The target is a barstar family protein from Parasphingopyxis.

Target sequence: MALRVNREILLHPAQWGTAGDFYHELLTALEAPEWHGQNMDAVADSLVGGQVNGVEPPFTILLYQAADVPGFAARLIKQLEAIASEATASGRPISVQRR

Starting nanobody, numbered sequentially along the chain: QVQLVESGGGLVQAGGSLRLSCAASERNVLNDLAGWFRQAPGKEREFVAAIYGYGKYTDYADSVKGRFTISRDNNKNTISLQMNSLKPEDTAVYYCAAVSMTRDDGVRKRKEHWGQGTQVTVSS

Predicted starting complex, target first:
């Protein structure tokens, strides 16, 4: 009980040239199956519902250098933050932190 | 050993319909991410449809959107694929697939399961 390790997933928004780069980095880090959908509906389902990805809550997503990203990346981050909040509210703790 | 067994394939005329079914030999295999793939002769296997466990979100390949519907029946431990408005291009072996999480010697492990396939042939 006392020996719990909060897993951390480091993402690099400054390196995303497209939305596809975001999905590739995120899903790889989550150990998602190859055929996991590359869209936010699928991400929301697998994170909030669970039992799909190899990495399950609790974990923290650390966004490195996220302050000055293109508009598309900022929108993806906002959607990810909303999904993490929904998952946490459902008893599956996921936090998103900017570094 | 988990087995996925497809049924419902066959020969159908273009414009017709078929319903495929996939049954799992054990419980808790089809409850989360499950789906259908297909492979035509000489081509790579391609994604057709998926159903997720939580919100019952479904996803489809663009080529089948609006024509195919994936569904799950937890009472029968099955998933199904309703295929309407079939075209000759839909001719393929259709495979059921599923992802489950197991504990192997205390270690949580993701496992993918695949069926043997069922032939669908659409004639013009």
């Amino acid at each position: 009980m006392a020996l719990r390790v909060n897993r951390e997933i480091l993402l690099h928004p400054a390196q995303w040239g497209t939305a596809g780069d975001f999905y590739h980095e995120l899903l790889t880090a989550l150990e998602a199956p190859e055929w996991h959908g590359q869209n936010m509906d699928a991400v929301a389902d697998s994170l909030v519902g669970g039992q799909v990805n190899g990495v399950e809550p609790p974990f923290t997503i650390l966004l490195y250098q996220a302050a000055d990203v293109p508009g598309f990346a900022a929108r993806l981050i906002k959607q990810l933050e909303a999904i993490a909040s929904e998952a946490t509210a459902s008893g599956r703790p996921i936090s998103v932190q900017r570094r | 050993q988990v087995q996925l067994v497809e049924s419902g394939g066959g020969l159908v005329q273009a414009g017709g319909s078929l319903r495929l079914s996939c049954a799992a030999s054990e419980r808790n295999v089809l409850n989360d991410l499950a789906g259908w793939f297909r492979q035509a002769p000489g081509k790579e296997r391609e994604f057709v449809a998926a159903i997720y466990g939580y919100g019952k979100y479904t996803d489809y390949a663009d080529s089948v959107k609006g024509r195919f519907t994936i569904s799950r029946d937890n009472n029968k431990n099955t998933i199904s694929l309703q295929m309407n408005s079939l075209k000759p291009e839909d001719t393929a072996v259709y495979y059921c697939a599923a992802v489950s999480m197991t504990r192997d010697d205390g270690v949580r492990k993701r496992k993918e399961h695949w069926g043997q396939g069922t032939q669908v042939t659409v004639s013009s």

All structures and outcomes here are computed predictions about the binding interface, not measurements.

Does binding rise after Tyr52Met in the binder's CDR2?

Prediction: No, it falls. Tyr52 hydrogen-bonds to the backbone of target Gly37 and packs against target Ala42 and Asp45. With methionine, no reliable complex emerges, perhaps because it has neither the hydroxyl nor the flat ring. The starting design remains the reference, the best so far, on which each candidate is built and judged.

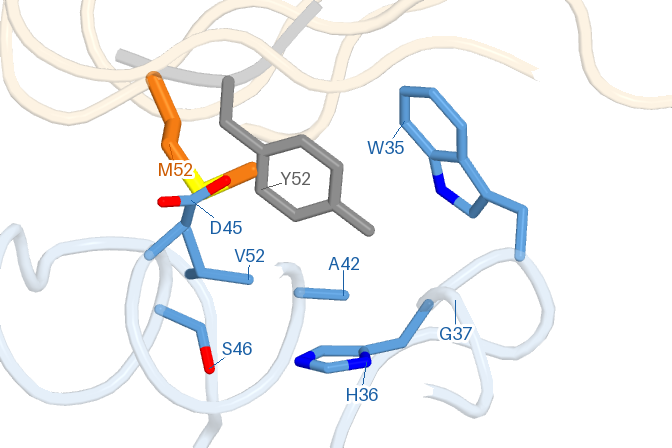
Tyr52Met near target Gly37, Ala42 and Asp45, with the old side chain gray, the new one orange and target residues blue. Only one of the repeated predictions is pictured each time, with dashes for its possible hydrogen bonds; the text follows the consensus of the predictions, so the two can differ.

Does Tyr54Gln improve complementarity with the target?

Prediction: No, binding worsens. This CDR2 tyrosine lies against the target helix at Asp45, Val48 and Gly49, and its backbone hydrogen-bonds to Asp45. The glutamine candidate cannot be placed with confidence. A flexible, polar side chain probably covers that patch less well.

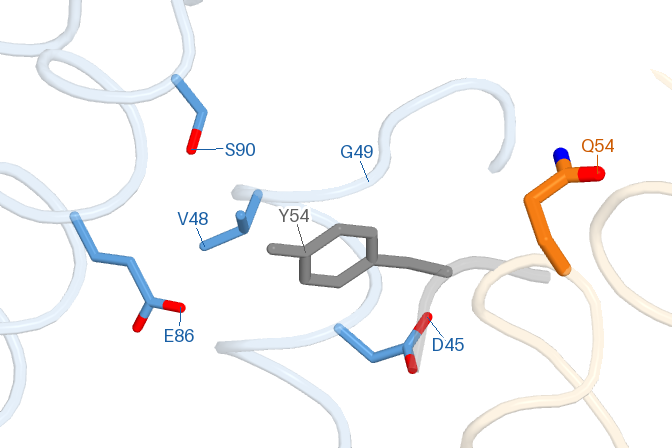
Tyr54Gln laid onto the reference pose, near target Asp45, Val48 and Gly49.

Does Gly53Tyr + Arg108Asn affect how the nanobody binds?

Prediction: It seems to: binding weakens. Binder Gly53 only grazes target Asp45, while Arg108 in CDR3 forms a salt bridge with target Glu56. The candidate has no dependable binding position. Added bulk in CDR2 or the lost charge could be responsible.

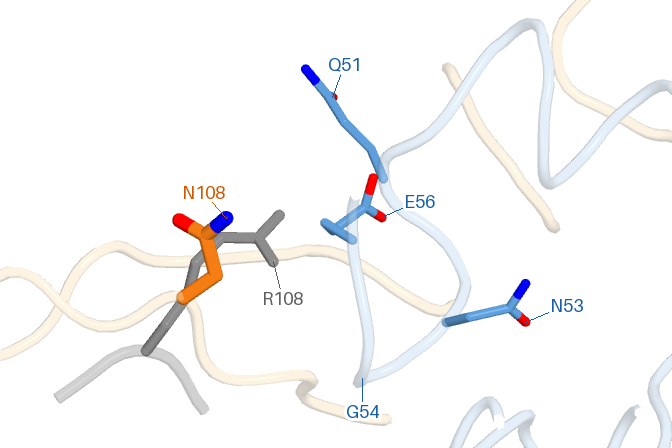
Arg108Asn near target Asn53, Gly54 and Glu56.

How is binding affected by Asp59Tyr?

Prediction: Negatively. Asp59, in CDR2, makes only marginal contact with target Gly37 and Asn39, yet tyrosine leaves the docking uncertain. Such faint contacts do not explain the loss.

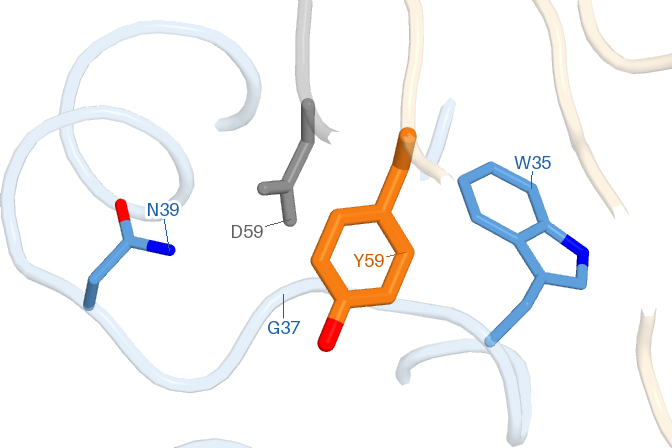
Asp59Tyr near target Trp35, Gly37 and Asn39.

Is Asp59Thr positive, negative or null for affinity?

Prediction: Negative, most likely. Threonine is much smaller than tyrosine but also yields no settled complex. Bulk alone is therefore an unlikely explanation, and the carboxylate near target Asn39 may matter.

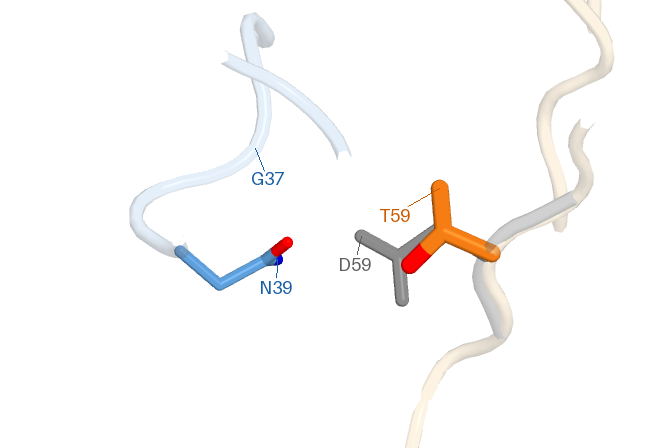
Asp59Thr laid onto the reference pose, near target Gly37 and Asn39.

Does binding increase with Tyr57Arg?

Prediction: No, it drops. Tyr57 in CDR2 hydrogen-bonds to target Asn39 and rests on target Asp41 and Ala42. Arginine might seem suited to this acidic surface, but its candidate finds no convincing orientation. The side chain may be too long for the site.

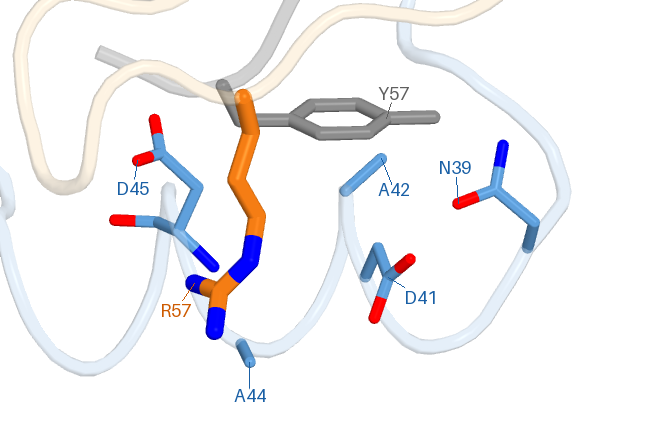
Tyr57Arg near target Asn39, Asp41 and Ala42.

Does Tyr57Glu make a better match to the target?

Prediction: No, binding worsens. Glutamate gives up the same tyrosine contacts, and the arrangement is again unresolved. Target Asp41 and Asp45 could repel it, but since both charges lose here, shape may count too.

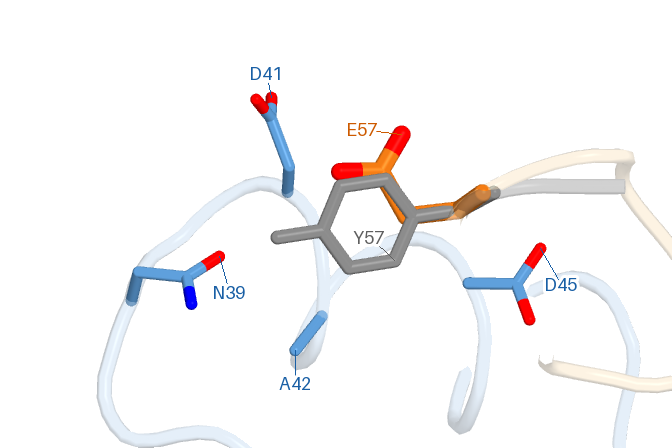
Tyr57Glu near target Asn39, Asp41 and Asp45.

Does Tyr52Leu have any effect on binding?

Prediction: It seems to: binding weakens. Leucine is hydrophobic but cannot make tyrosine's hydrogen bond to target Gly37, and no trustworthy complex results. As with methionine, a nonpolar side chain is apparently not enough.

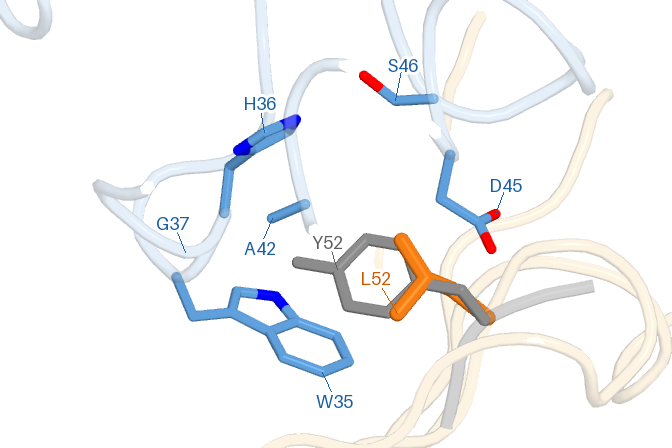
Tyr52Leu laid onto the reference pose, near target Gly37, Ala42 and Asp45.

How does binding respond to Tyr52Glu?

Prediction: Negatively. The binder's placement is again unclear. Glutamate is polar, but it removes the ring from target Ala42 and would put a negative charge near target Asp45, plausibly a poor exchange.

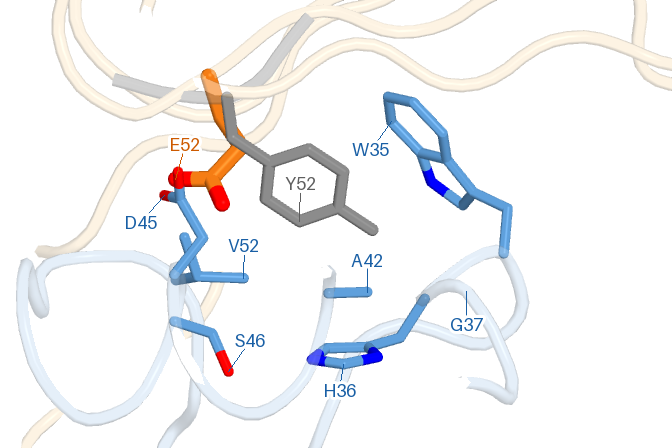
Tyr52Glu laid onto the reference pose, near target Gly37, Ala42 and Asp45.

Would you rate Gly35Ser + Gly53Ala positive, negative or null for affinity?

Prediction: Negative, most likely. Binder Gly35 in CDR1 brushes target Trp35, and binder Gly53 brushes target Asp45. Even these small additions leave the binding mode undefined. Either glycine may provide room or backbone freedom, but the pair cannot tell us which.

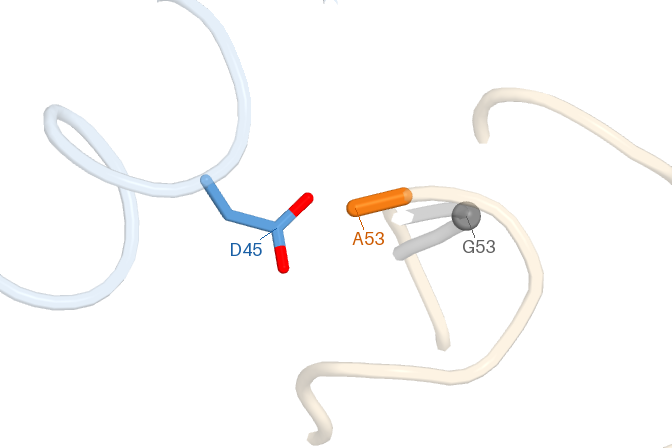
Gly53Ala laid onto the reference pose, near target Asp45.

Does binding rise after Tyr57Ser?

Prediction: Yes, it rises sharply. Serine gives up tyrosine's contacts with target Asn39 and Ala42 but still packs on Asp41. It now hydrogen-bonds to the backbone of Asp41, and to Asp45 through both its side chain and its backbone.

The neighbors gain too: the backbone of binder Lys56 bonds to target Asp45, binder Asp59 bonds to target Asn39, and binder Leu33 packs on target Pro33. A small hydroxyl side chain seems to let CDR2 settle closely around Asp45, as the longer arginine and glutamate may not. This candidate becomes the reference.

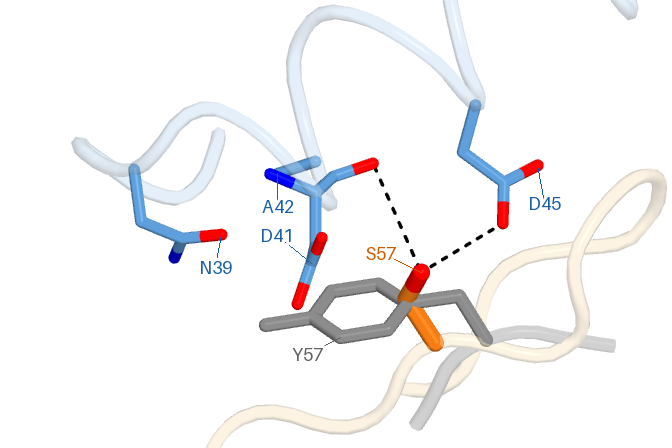
Tyr57Ser near target Asn39, Asp41, Ala42 and Asp45.

Does Gly55Arg improve complementarity at the interface?

Prediction: Yes, binding improves. Binder Gly55 already hydrogen-bonds to target Asp45 through its backbone. Arginine keeps that bond, packs against Asp45 and forms a salt bridge with target Glu86. Its length probably helps here because there is an acidic partner within reach. The reference now carries both Ser57 and Arg55.

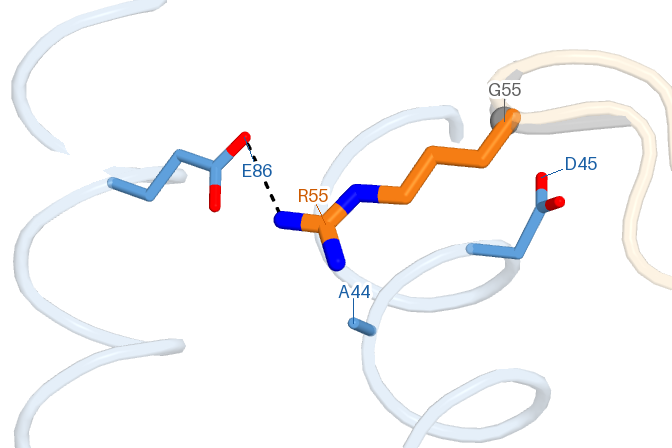
Gly55Arg near target Asp45 and Glu86.

Does Ser57Ile change how the nanobody binds?

Prediction: It seems to: binding weakens greatly. Isoleucine still packs on target Asp41 and Asp45 but loses serine's hydrogen bonds to them. Binder Lys56 and Asp59 lose their bonds to the target too, and Arg55 no longer packs on Asp45. A branched, nonpolar side chain appears to unsettle the whole network.

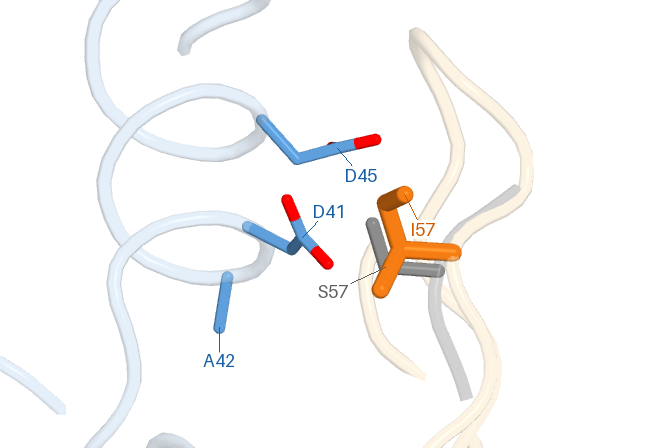
Ser57Ile near target Asp41, Ala42 and Asp45.

How is binding affected by Tyr54Pro + Arg108Lys?

Prediction: Very negatively. Lys108 preserves the salt bridge with target Glu56. Pro54 merely skims target Gly49, losing tyrosine's packing and its backbone bond to Asp45, and binder Lys56 loses its own bond to Asp45. Proline has no backbone NH to donate, which makes it the likelier cause, though neither replacement is tested alone.

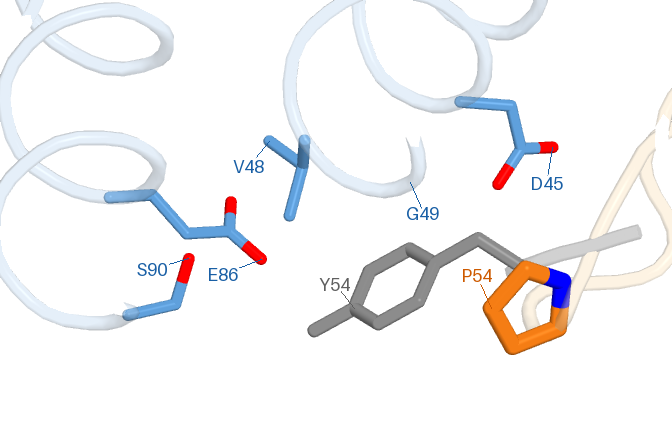
Tyr54Pro near target Asp45, Val48 and Gly49.

Is Tyr54His + Asp59Asn positive, negative or null for affinity?

Prediction: Negative, most likely. Histidine keeps the backbone bond to target Asp45 and the packing on Val48 and Gly49, but no longer packs on Asp45. Asn59 loses aspartate's hydrogen bond to target Asn39 and makes only glancing contacts. The smaller ring, the missing carboxylate or both may be responsible.

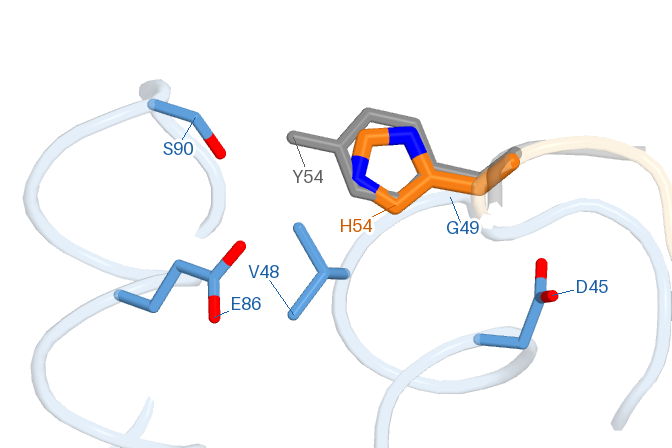
Tyr54His near target Asp45, Val48 and Gly49.

Does binding go up after Ala34Ser + Met101Phe?

Prediction: Yes, it goes up. In CDR1, Ser34 makes the same faint contact with target Trp35 as alanine. In CDR3, Met101 packs only on target Gln51, whereas phenylalanine extends across Gln51, Val52 and Asn53. A broad ring plausibly covers this loop better, although serine's share cannot be separated out. Both replacements join the reference.

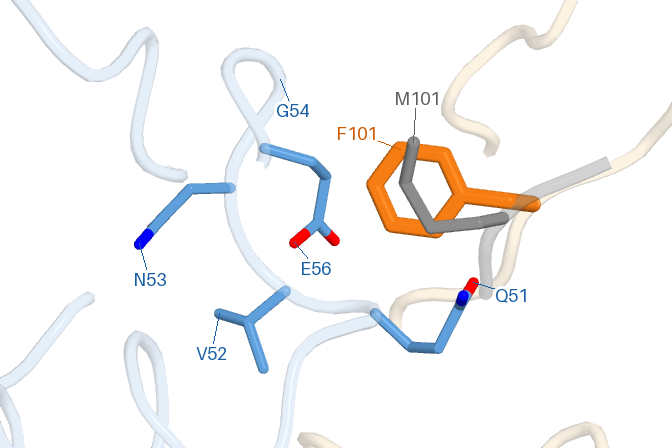
Met101Phe near target Gln51, Val52 and Asn53.

Does Tyr52Lys fit the target better?

Prediction: No, binding worsens considerably. In this reference, Tyr52 bonds to target Gly37 and packs on Ala42, Asp45 and Val52. Lysine leaves no credible docked structure, despite the acid nearby. With methionine, leucine and glutamate also losing, the site appears to need tyrosine's combination of ring and hydroxyl.

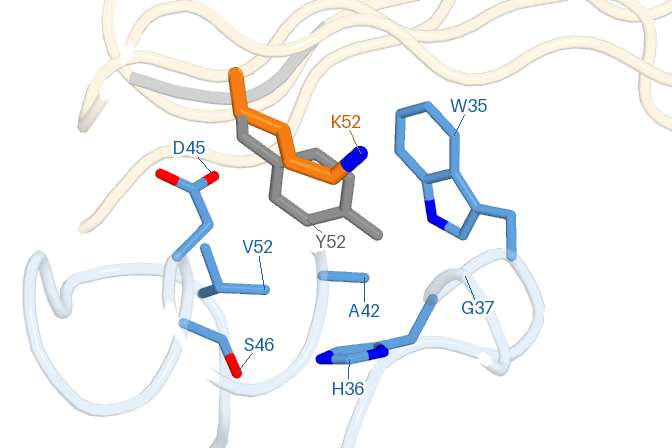
Tyr52Lys near target Gly37, Ala42, Asp45 and Val52.

Does Arg108Val make a difference to binding?

Prediction: It seems to: binding weakens. Arg108 now pairs with target Glu56 and hydrogen-bonds to the backbone of target Asn53 and Gly54. Short, uncharged valine keeps no lasting contact with the target, and binder Phe101 loses its packing on Asn53. Arginine's reach and charge probably secure this part of CDR3.

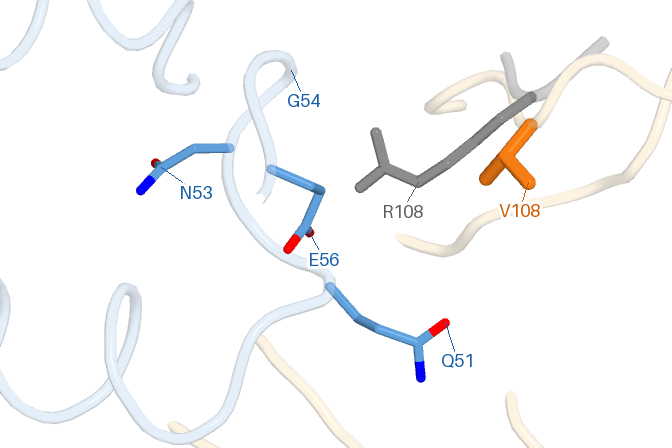
Arg108Val near target Asn53, Gly54 and Glu56.

How does Arg110Trp affect binding?

Prediction: Very negatively. Arg110 in CDR3 hydrogen-bonds to the backbone of target Glu31 and packs on Pro33. Tryptophan keeps Pro33 and adds target Gly54, but loses the hydrogen bond. Binder Phe101 also comes away from target Val52 and Asn53, and Arg108 stops packing on Glu56. The bulky ring may shift CDR3, costing more than it adds.

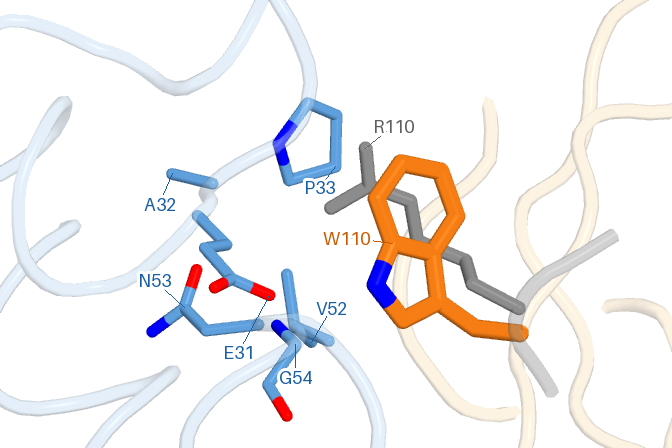
Arg110Trp near target Glu31, Pro33 and Gly54.

The best design overall carries Ala34Ser + Gly55Arg + Tyr57Ser + Met101Phe. It is predicted to bind far better than the starting nanobody, with a confidently modelled interface.

Final sequence: QVQLVESGGGLVQAGGSLRLSCAASERNVLNDLSGWFRQAPGKEREFVAAIYGYRKSTDYADSVKGRFTISRDNNKNTISLQMNSLKPEDTAVYYCAAVSFTRDDGVRKRKEHWGQGTQVTVSS

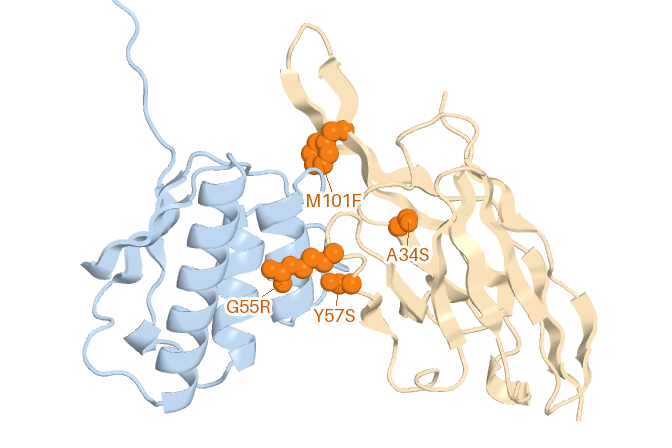
The final complex, with the target pale blue, the binder pale orange and the side chains that differ from the start as orange spheres.

So what does this target want from a binder? The predictions favor a CDR2 that closes around target Asp45, with backbone hydrogen bonds from binder positions 54 to 57 and a small hydroxyl side chain at 57. They favor tyrosine at 52 for target Gly37 and Ala42, and at 54 for Val48, Gly49 and a hydrogen bond to Glu86. Arginine at 55 pairs with Glu86, and aspartate at 59 bonds to target Asn39.

In CDR3, they favor arginine at 108 for target Glu56 and at 110 for the backbone of Glu31, and probably an aromatic ring at 101 across Gln51 to Asn53. Binder Leu33, Phe37, Phe47, Ala50, Ala97 and Val99 form a nonpolar surface against target Trp35, though no candidate tests them.

The predictions argue against long charged or branched nonpolar side chains at 57, nonaromatic ones at 52, hydrophobic ones at 108 or 110, and giving up Tyr54 or Asp59. Enlarging binder Gly35 or Gly53 also looks risky, on the evidence of paired replacements only. Positive charge is favored where it can reach a partner without disturbing the close fit around Asp45.